The starting design is a nanobody modelled against a family 2 glycosyl transferase from Cyanophyceae. Its three CDR loops and part of its framework lie across a mostly helical patch of the target. None of these binders has been made or assayed, so all structures and binding effects are predictions.

Target sequence: MTSNLPLISVIIPVYNRDRYLAEAIESILAQTYPAIELIVVDDGSSDRTAEVAQSYPVIYHYQTNGGISAARNAGIGLATGEFLAFLDSDDIWVTDKLSKQMAAFESDPNLEAVFGYAQQFYSPELDETFRQRIRCPEQPIAAHISSAMLIKRAAFLRIGVFDPQLKTGIDISWYISAIEHQIQQVTLPDVVYRRRLHEKNSGITERHHANERLHLLKAKLARQRANQSSSIQRF

Starting nanobody: EVKLVESGGGLVQPGGSLRLSCAASGSTFIMLRMGWYRQTPGKQRDLVADINIYGYTDYGDSVKGRFTISRDNTKNTVYLQMNSLKPEDTAVYYCYGISSRGNAYWGQGTQVTVSS

A model of the two together, with the target as the first chain:
Amino acid sequence: MTSNLPLISVIIPVYNRDRYLAEAIESILAQTYPAIELIVVDDGSSDRTAEVAQSYPVIYHYQTNGGISAARNAGIGLATGEFLAFLDSDDIWVTDKLSKQMAAFESDPNLEAVFGYAQQFYSPELDETFRQRIRCPEQPIAAHISSAMLIKRAAFLRIGVFDPQLKTGIDISWYISAIEHQIQQVTLPDVVYRRRLHEKNSGITERHHANERLHLLKAKLARQRANQSSSIQRF
Amino acid sequence: EVKLVESGGGLVQPGGSLRLSCAASGSTFIMLRMGWYRQTPGKQRDLVADINIYGYTDYGDSVKGRFTISRDNTKNTVYLQMNSLKPEDTAVYYCYGISSRGNAYWGQGTQVTVSS
């Protein structure tokens, strides 16, 4: 048996999420795509996160708290796969996400990244009172964020790592950089990941937030073009 | 502050060899990944080679079999042995690294020129 399937390094950044981490890991181990290297980066947890992670066949890396970008970047530093993927520790992948996204790469060798759709769901422990206060949109939405992405590692590194200086807008800022670096991408119409709603979220409905993200993306792209035009003028 | 200090560039004839090195000075953090990108004028940076702390390597397609990357973890230093150099290898070679705290660093670049 000589398998030459491209290796995918999957990075889970985690900070104090012992409640949800097992399900996130299990959704990756249940993927129909078999060639996976799973890296869990513990960003300084004080709960049972380390115990949960180390009960699975993962590469476990501990660091003092540096934020989600620093944790993702440390995972990228350890990765050996030709491809990178990310999953936040409180979310779940759809079982055929990686298989469908890899099939897109096979049909287009110029492709560098593949995205998909996200579906939100209530975490099962939420009671009816909470569910009445927090809306869970029924319709999936196109997701240009890290948890929905499968990307060639060489392309990711050419674009640049996540910015540890940012407190918010990390995925949007990275995606703006990717567009500026002319990332060759497609977005599959398939739901590829499920976003968990729970009490520790920001509480934002995803449909409304997705429209806002599009406007923010356009504004950030315009600012980055203006900044780079100034830099180019100096040459 | 962490600095990446490159050395070993220069002028060489086609078919010749060079050895680049890059040391991470001023760091109290281990470098999880170190490597090299190169850039010719008007083009984006291309991967040349990188190596993680465990010794796993990756190479750009155009350099496989000709270049060899290695590292000395005790010195936070990475080396690139470049053999069978071709004119199309002419570029500025940038060292880069990702620390154990997830910060990325780039060197200032060293020129490699392959010319008759």
């Amino acid at each position: 048996m000589t398998s030459n399937l491209p290796l995918i390094s999957v990075i889970i950044p985690v900070y104090n999420r012992d409640r949800y981490l097992a399900e996130a890991i299990e959704s990756i181990l249940a993927q129909t795509y078999p060639a996976i290297e799973l890296i869990v980066v513990d960003d300084g947890s004080s709960d049972r996160t380390a115990e949960v992670a180390q009960s699975y066949p993962v590469i476990y890396h501990y660091q003092t708290n540096g934020g989600i970008s620093a944790a993702r970047n440390a995972g990228i530093g350890l990765a050996t796969g030709e491809f990178l993927a990310f999953l936040d520790s409180d979310d779940i992948w759809v079982t055929d996400k990686l298989s469908k996204q890899m099939a897109a790469f096979e049909s287009d060798p110029n492709l560098e990244a593949v995205f998909g759709y996200a579906q939100q769901f209530y975490s099962p422990e939420l009671d009816e009172t909470f569910r009445q206060r927090i809306r869970c949109p029924e319709q999936p939405i196109a997701a240009h964020i890290s948890s929905a992405m499968l990307i060639k590692r060489a392309a990711f590194l050419r674009i640049g790592v996540f910015d540890p200086q940012l407190k918010t807008g990390i995925d949007i800022s990275w995606y703006i950089s990717a567009i500026e670096h002319q990332i060759q991408q497609v977005t599959l119409p398939d739901v590829v990941y499920r976003r968990r709603l729970h009490e520790k979220n920001s509480g934002i409905t995803e449909r409304h937030h997705a429209n806002e993200r599009l406007h923010l993306l356009k504004a950030k792209l315009a600012r980055q073009r203006a900044n780079q035009s100034s830099s180019i003028q100096r040459f | 502050e962490v600095k990446l200090v490159e050395s070993g560039g220069g002028l060489v004839q086609p078919g010749g060899s060079l050895r680049l090195s890059c040391a991470a000075s001023g760091s109290t953090f281990i470098m999880l990944r170190m490597g090299w990108y190169r850039q010719t004028p008007g083009k984006q940076r291309d991967l040349v080679a990188d190596i993680n702390i465990y010794g796993y390597t990756d190479y750009g397609d155009s350099v496989k079999g000709r270049f060899t990357i290695s590292r000395d973890n005790t010195k936070n230093t990475v080396y690139l042995q470049m053999n069978s150099l071709k004119p199309e290898d002419t570029a500025v070679y940038y060292c880069y690294g990702i620390s154990s705290r997830g910060n990325a660093y780039w060197g200032q670049g060293t020129q490699v020129t392959v010319s008759s």

Residues are numbered sequentially along each chain, without an antibody scheme. The binder's loops gather around the target stretch from Asn73 to Thr80, while its framework residues Tyr37, Gln44 and Leu47 cover the target helix bearing Ala154, Leu157 and Arg158. Binder Asp50 and Asp58 form salt bridges with target Arg153.

## Isoleucine at 58

Binder Asp58, in CDR2, lies against target Arg153 and pairs with its charge. Would isoleucine in place of Asp58 be a gain or a loss for binding?

A large predicted loss. The variant has no reliable pose, plausibly because a hydrocarbon side chain cannot replace the salt bridge in this setting. The starting design stays.

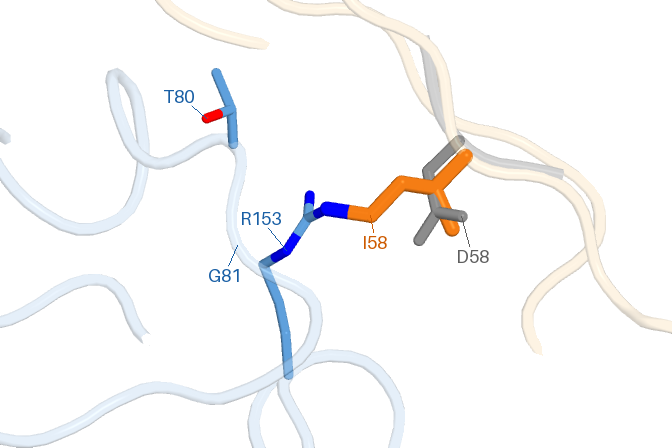
Isoleucine (orange) in place of binder Asp58 (gray), with target Thr80, Gly81 and Arg153 in blue. Throughout, dashed lines are the polar contacts of just the one model drawn; some don't hold up in repeat predictions, and the text doesn't count them.

## Positions 33, 56 and 104

Binder Arg33, in CDR1, hydrogen-bonds to the backbone of target Ile76, Gly77 and Ala79, close to the like-charged Arg153. Binder Tyr56 rests on target Thr80, and binder Ala104 on target Val161. Are leucine in place of Arg33, serine in place of Tyr56 and glycine in place of Ala104 likely to hurt the interaction?

Yes, they are predicted to hurt it badly, and are dropped. No dependable pose emerges. Lost hydrogen bonds or lost packing could be responsible, but no single mutation can be blamed.

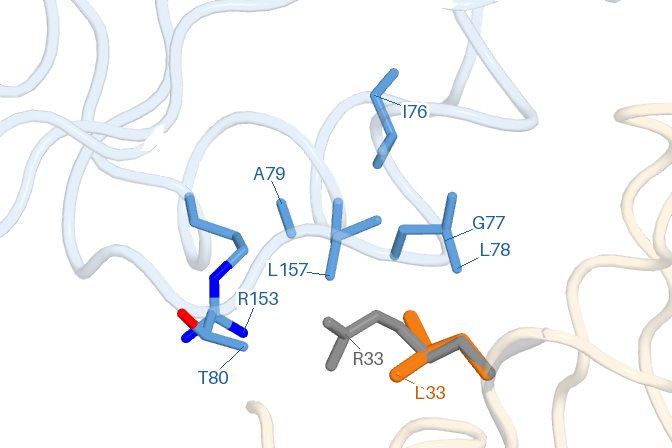
Leucine in place of Arg33, overlaid on the earlier pose near target Gly77, Arg153 and Leu157.

## Asparagine at 58

Which way does affinity move with asparagine in place of Asp58, a binder partner of target Arg153?

Downward, by prediction, and the pose is uncertain. Asparagine has nearly the shape of aspartate without its charge, which suggests that the charge matters in the starting design. Aspartate stays.

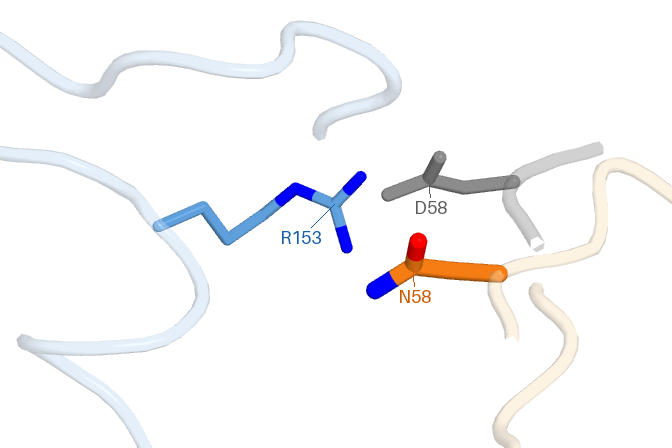
Asparagine in place of Asp58, beside target Arg153.

## Methionine at 54

Binder Tyr54, in CDR2, leans on target Leu78. Is methionine in place of Tyr54 a favourable change?

No, it is computed to be strongly unfavourable, so the starting design stands. The variant cannot be placed with confidence; perhaps a flexible chain covers the leucine less well than a broad, rigid ring.

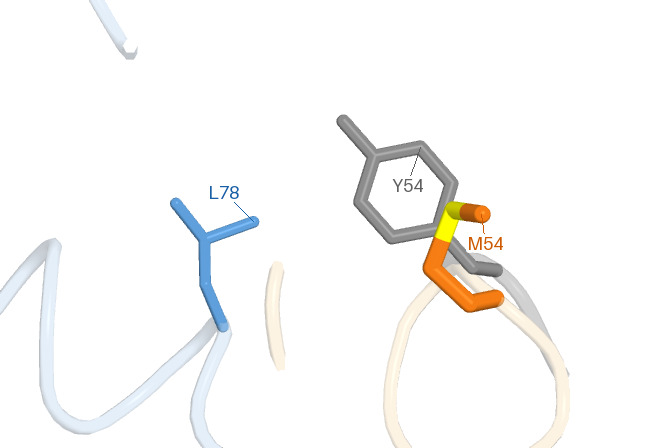
Methionine in place of Tyr54, beside target Leu78.

## Positions 33, 58 and 104

On the binder, Arg33 bonds to the target backbone around Gly77, Asp58 pairs with target Arg153, and Ala104 meets target Val161. Would leucine in place of Arg33, isoleucine in place of Asp58 and glycine in place of Ala104 be a gain or a loss?

A large predicted gain, making this the best design so far. Leu33 nestles against target Gly77 and Leu157, Ile58 lies along target Thr80 and Arg153, and Gly104 only grazes Val161. Binder Ile98 trades target Gly77 for Asn73 and Val161, and binder Leu32 loses its packing with target Leu78.

Each mutation has already appeared in a poorer variant, so context appears decisive. One reading is that Asp58 offsets the repulsion between binder Arg33 and target Arg153, and becomes dispensable once Arg33 is gone. The credit still belongs to the combination.

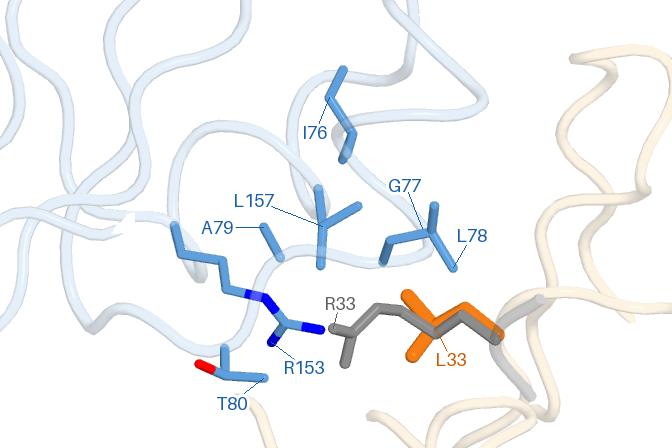
Leucine in place of Arg33, with target Ile76 to Thr80, Arg153 and Leu157.

## Positions 50, 96 and 102

Binder Asp50 pairs with target Arg153. In CDR3, Tyr96 covers target Leu157 and the Gly102 backbone hydrogen-bonds to target Asn73. Are glutamate in place of Asp50, isoleucine in place of Tyr96 and serine in place of Gly102 likely to do harm?

Yes, severe harm is predicted, and none is kept. There is no trustworthy pose to separate their effects. A longer acid, a missing ring or a less pliable backbone could each spoil the fit.

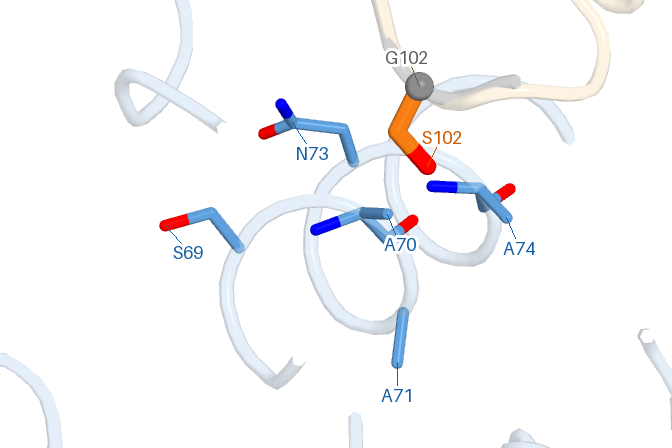
Serine in place of Gly102, overlaid on the earlier pose near target Ala70, Asn73 and Ala74.

## Aspartate at 33

Binder Leu33 now sits against target Gly77 and Leu157. In which direction does affinity move with aspartate in place of Leu33?

Sharply downward in the prediction, with no settled pose, so leucine stays. Although target Arg153 is nearby, burying a charge against this nonpolar patch probably costs more than any attraction returns.

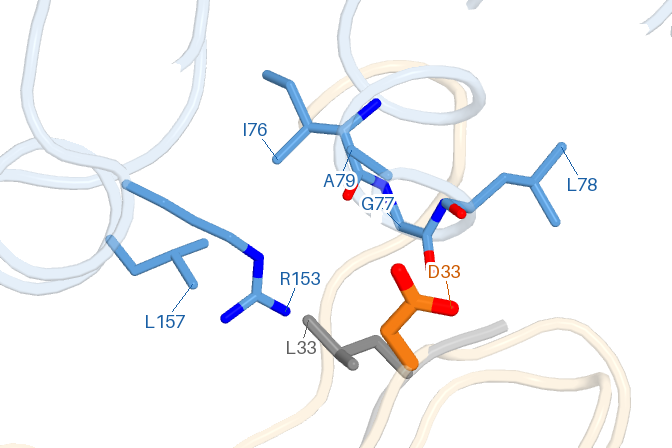
Aspartate in place of Leu33, overlaid on the earlier pose near target Gly77, Arg153 and Leu157.

## Methionine at 101

Binder Arg101, in CDR3, hydrogen-bonds to target Thr64 in the starting design but only brushes target Ala70 in the best design so far. Is methionine in place of Arg101 favourable?

No, it is modelled as unfavourable and is set aside. Methionine brushes Ala70 just as lightly, so the contacts do not explain the loss.

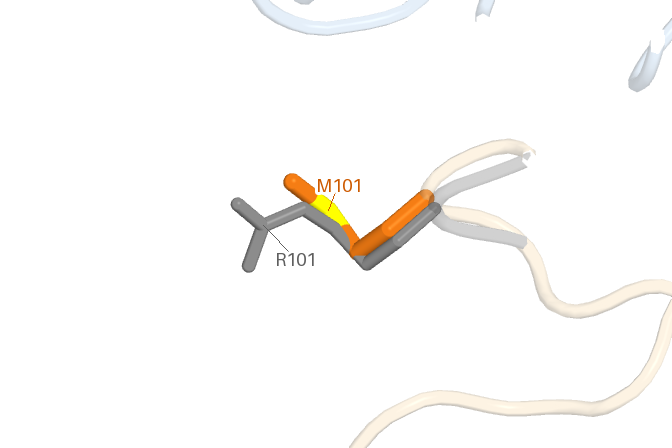
Methionine in place of Arg101, with no target residue near enough to draw.

## Glycine at 101

Would glycine in place of Arg101, at that same glancing contact with target Ala70, be a gain or a loss?

A predicted gain, and it is carried forward. Contact with Ala70 remains marginal. Since methionine also removes the charge, the benefit may come from shedding a long side chain or freeing the loop's backbone.

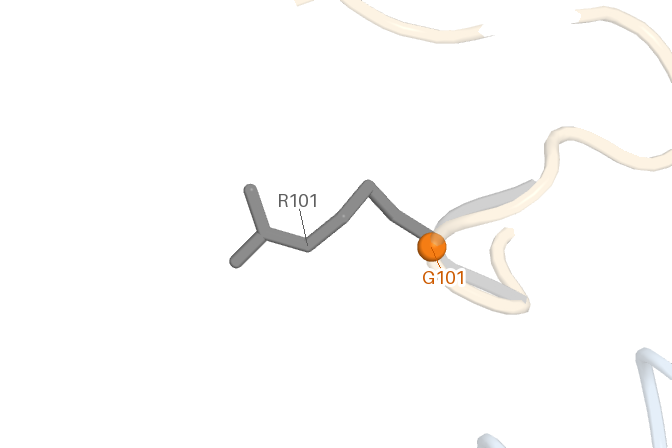
Glycine in place of Arg101, with no target residue within drawing range.

## Arginine at 102

Binder Gly102 hydrogen-bonds through its backbone to target Asn73. Is arginine in place of Gly102 likely to hurt the interaction?

Yes, it is expected to hurt a great deal, and glycine stays. The hydrogen bond survives and binder Asn103 gains packing against target Pro164, so the contacts leave the loss unexplained. The loop may need a conformation that glycine adopts more easily.

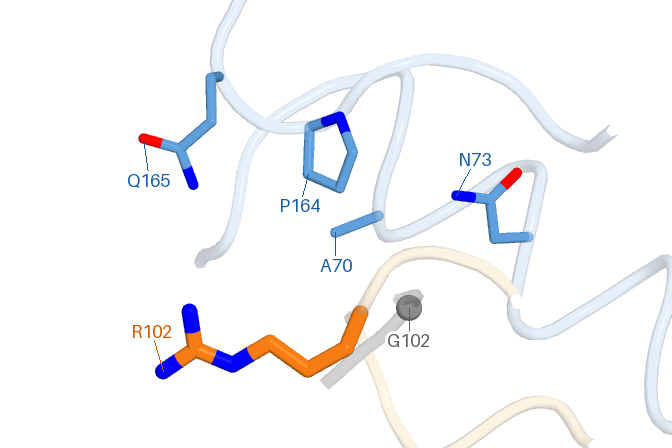
Arginine in place of Gly102, with target Ala70, Asn73, Pro164 and Gln165.

## Phenylalanine at 32

Binder Leu32, in CDR1, fits against target Ala74 and Gly77. Where does affinity go with phenylalanine in place of Leu32?

Predicted affinity falls, so leucine is retained. The ring keeps those contacts and adds target His61 and Leu78. Touching more need not mean fitting better, and the extra bulk may sit awkwardly on the helix.

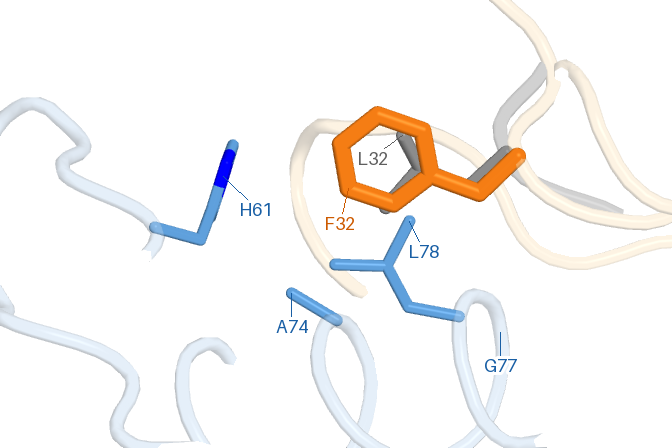
Phenylalanine in place of Leu32, with target His61, Ala74, Gly77 and Leu78.

## Alanine at 58

Binder Ile58 lies along target Thr80 and Arg153. Is alanine in place of Ile58 a favourable change?

It is predicted to be about neutral, and isoleucine stays. Alanine scarcely reaches Arg153, which suggests that isoleucine's packing contributes little.

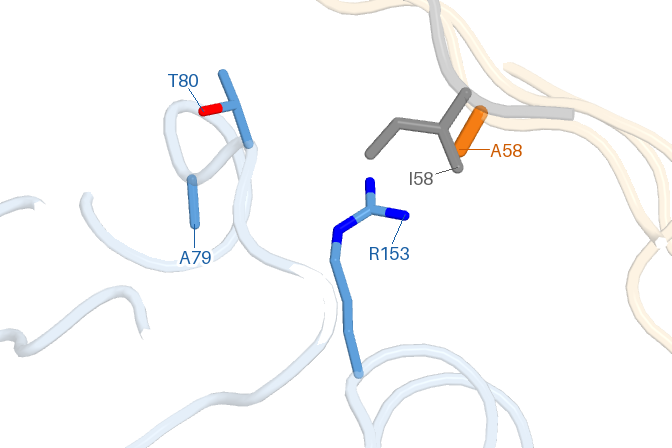
Alanine in place of Ile58, with target Ala79, Thr80 and Arg153.

## Aspartate at 52

Binder Asn52, in CDR2, is in light contact with target Gly77, Leu78 and Thr80. Would aspartate in place of Asn52 be a gain or a loss?

A large computed loss, and it is discarded. The binder takes a different pose, with Asp52 skimming target Ile141 and Arg207. Asparagine can donate a hydrogen bond to backbone carbonyls at the helix end, whereas aspartate would probably repel them.

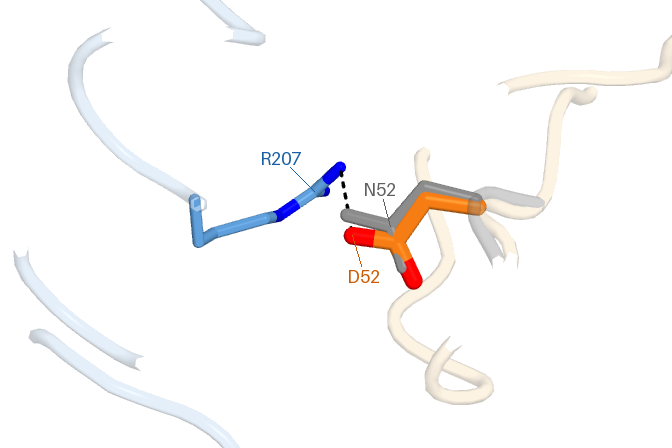
Aspartate in place of Asn52 near target Arg207, with the earlier binder overlaid on the variant's pose.

## Arginine at 56

Binder Tyr56, in CDR2, rests on target Thr80. Is arginine in place of Tyr56 likely to weaken binding?

No, predicted binding stays about the same, and tyrosine is kept. Arginine also rests on Thr80, its long chain presumably standing in for the ring.

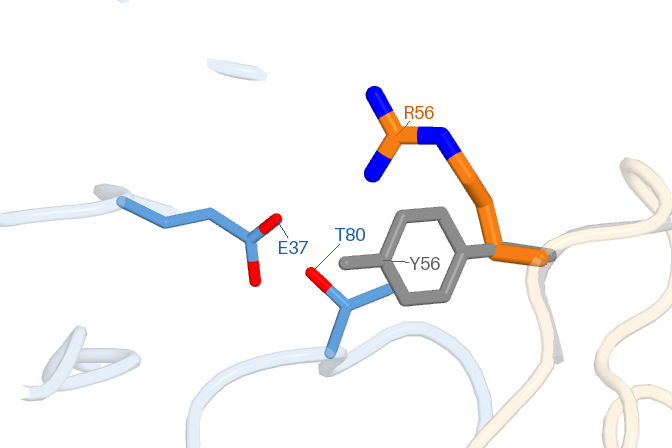
Arginine in place of Tyr56, with target Glu37 and Thr80.

## Lysine at 30

Binder Ile30, in CDR1, has no consistent contact with the target. Which way does affinity move with lysine in place of Ile30?

Upward, by prediction, giving a new best design so far. Lysine makes no lasting contact either, so the interface offers no explanation. A charged side chain may simply suit this position better if it faces water.

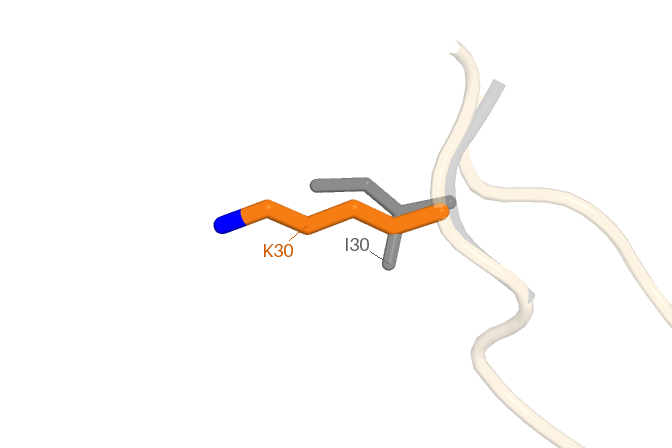
Lysine in place of Ile30, with no target residue close enough to show.

## Positions 32, 33 and 52

Binder Leu32 and Leu33 together cover target Ala74, Gly77 and Leu157, and binder Asn52 now hydrogen-bonds to the backbone of target Leu78. Are serine in place of Leu32, glutamine in place of Leu33 and arginine in place of Asn52 favourable together?

No, the prediction is strongly unfavourable, without a credible pose, and they are dropped. Polar groups on the nonpolar patch and crowding at the helix end are possible causes that cannot be told apart here.

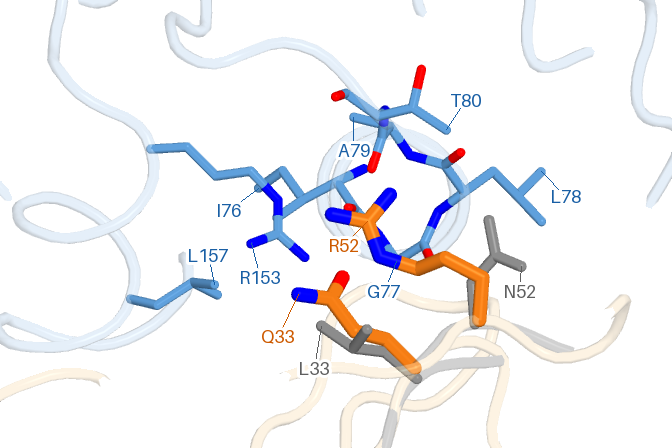
Arginine in place of Asn52 and glutamine in place of Leu33, overlaid on the earlier pose near target Gly77, Leu78 and Leu157.

## What the target wants

The best design overall carries Lys30, Leu33, Ile58, Gly101 and Gly104. It is predicted to bind far better than the starting design, with a confidently modelled interface.

Final nanobody: EVKLVESGGGLVQPGGSLRLSCAASGSTFKMLLMGWYRQTPGKQRDLVADINIYGYTIYGDSVKGRFTISRDNTKNTVYLQMNSLKPEDTAVYYCYGISSGGNGYWGQGTQVTVSS

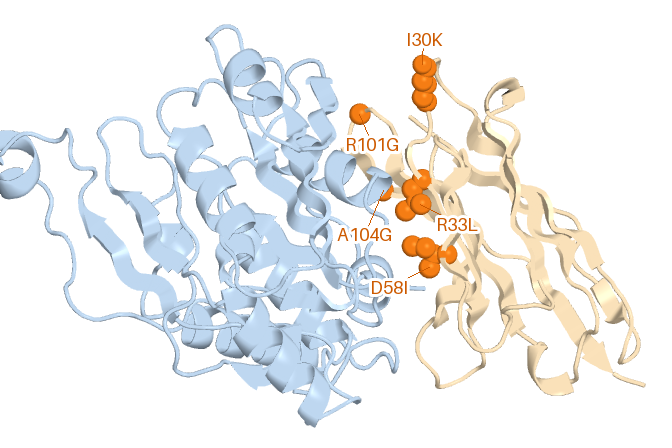
The final complex, with the target pale blue, the binder pale orange and the mutated side chains as orange spheres.

The predictions favour a nonpolar centre: binder leucines at 32 and 33 over target Ala74, Gly77 and Leu157, flanked by Tyr54 on target Leu78, Tyr96 on Leu157, and Ile98 on Asn73, Ile76 and Val161. Around it, binder Asp50 pairs with target Arg153, Asn52 bonds to the target's Leu78 backbone, and Gly102 to target Asn73. Framework Tyr37, Gln44 and Leu47 hold the target helix from Ala154 to Arg158, though no variant probes them.

At the edges, the predictions favour glycine at binder position 101 and lysine at 30. Position 56 accepts tyrosine or arginine. Position 58 prefers aspartate in the starting design, but takes isoleucine or alanine alongside Leu33 and Gly104, so these positions are best judged together. The predictions argue against aspartate at 33 or 52, phenylalanine at 32, methionine at 54 or 101, and arginine at 102.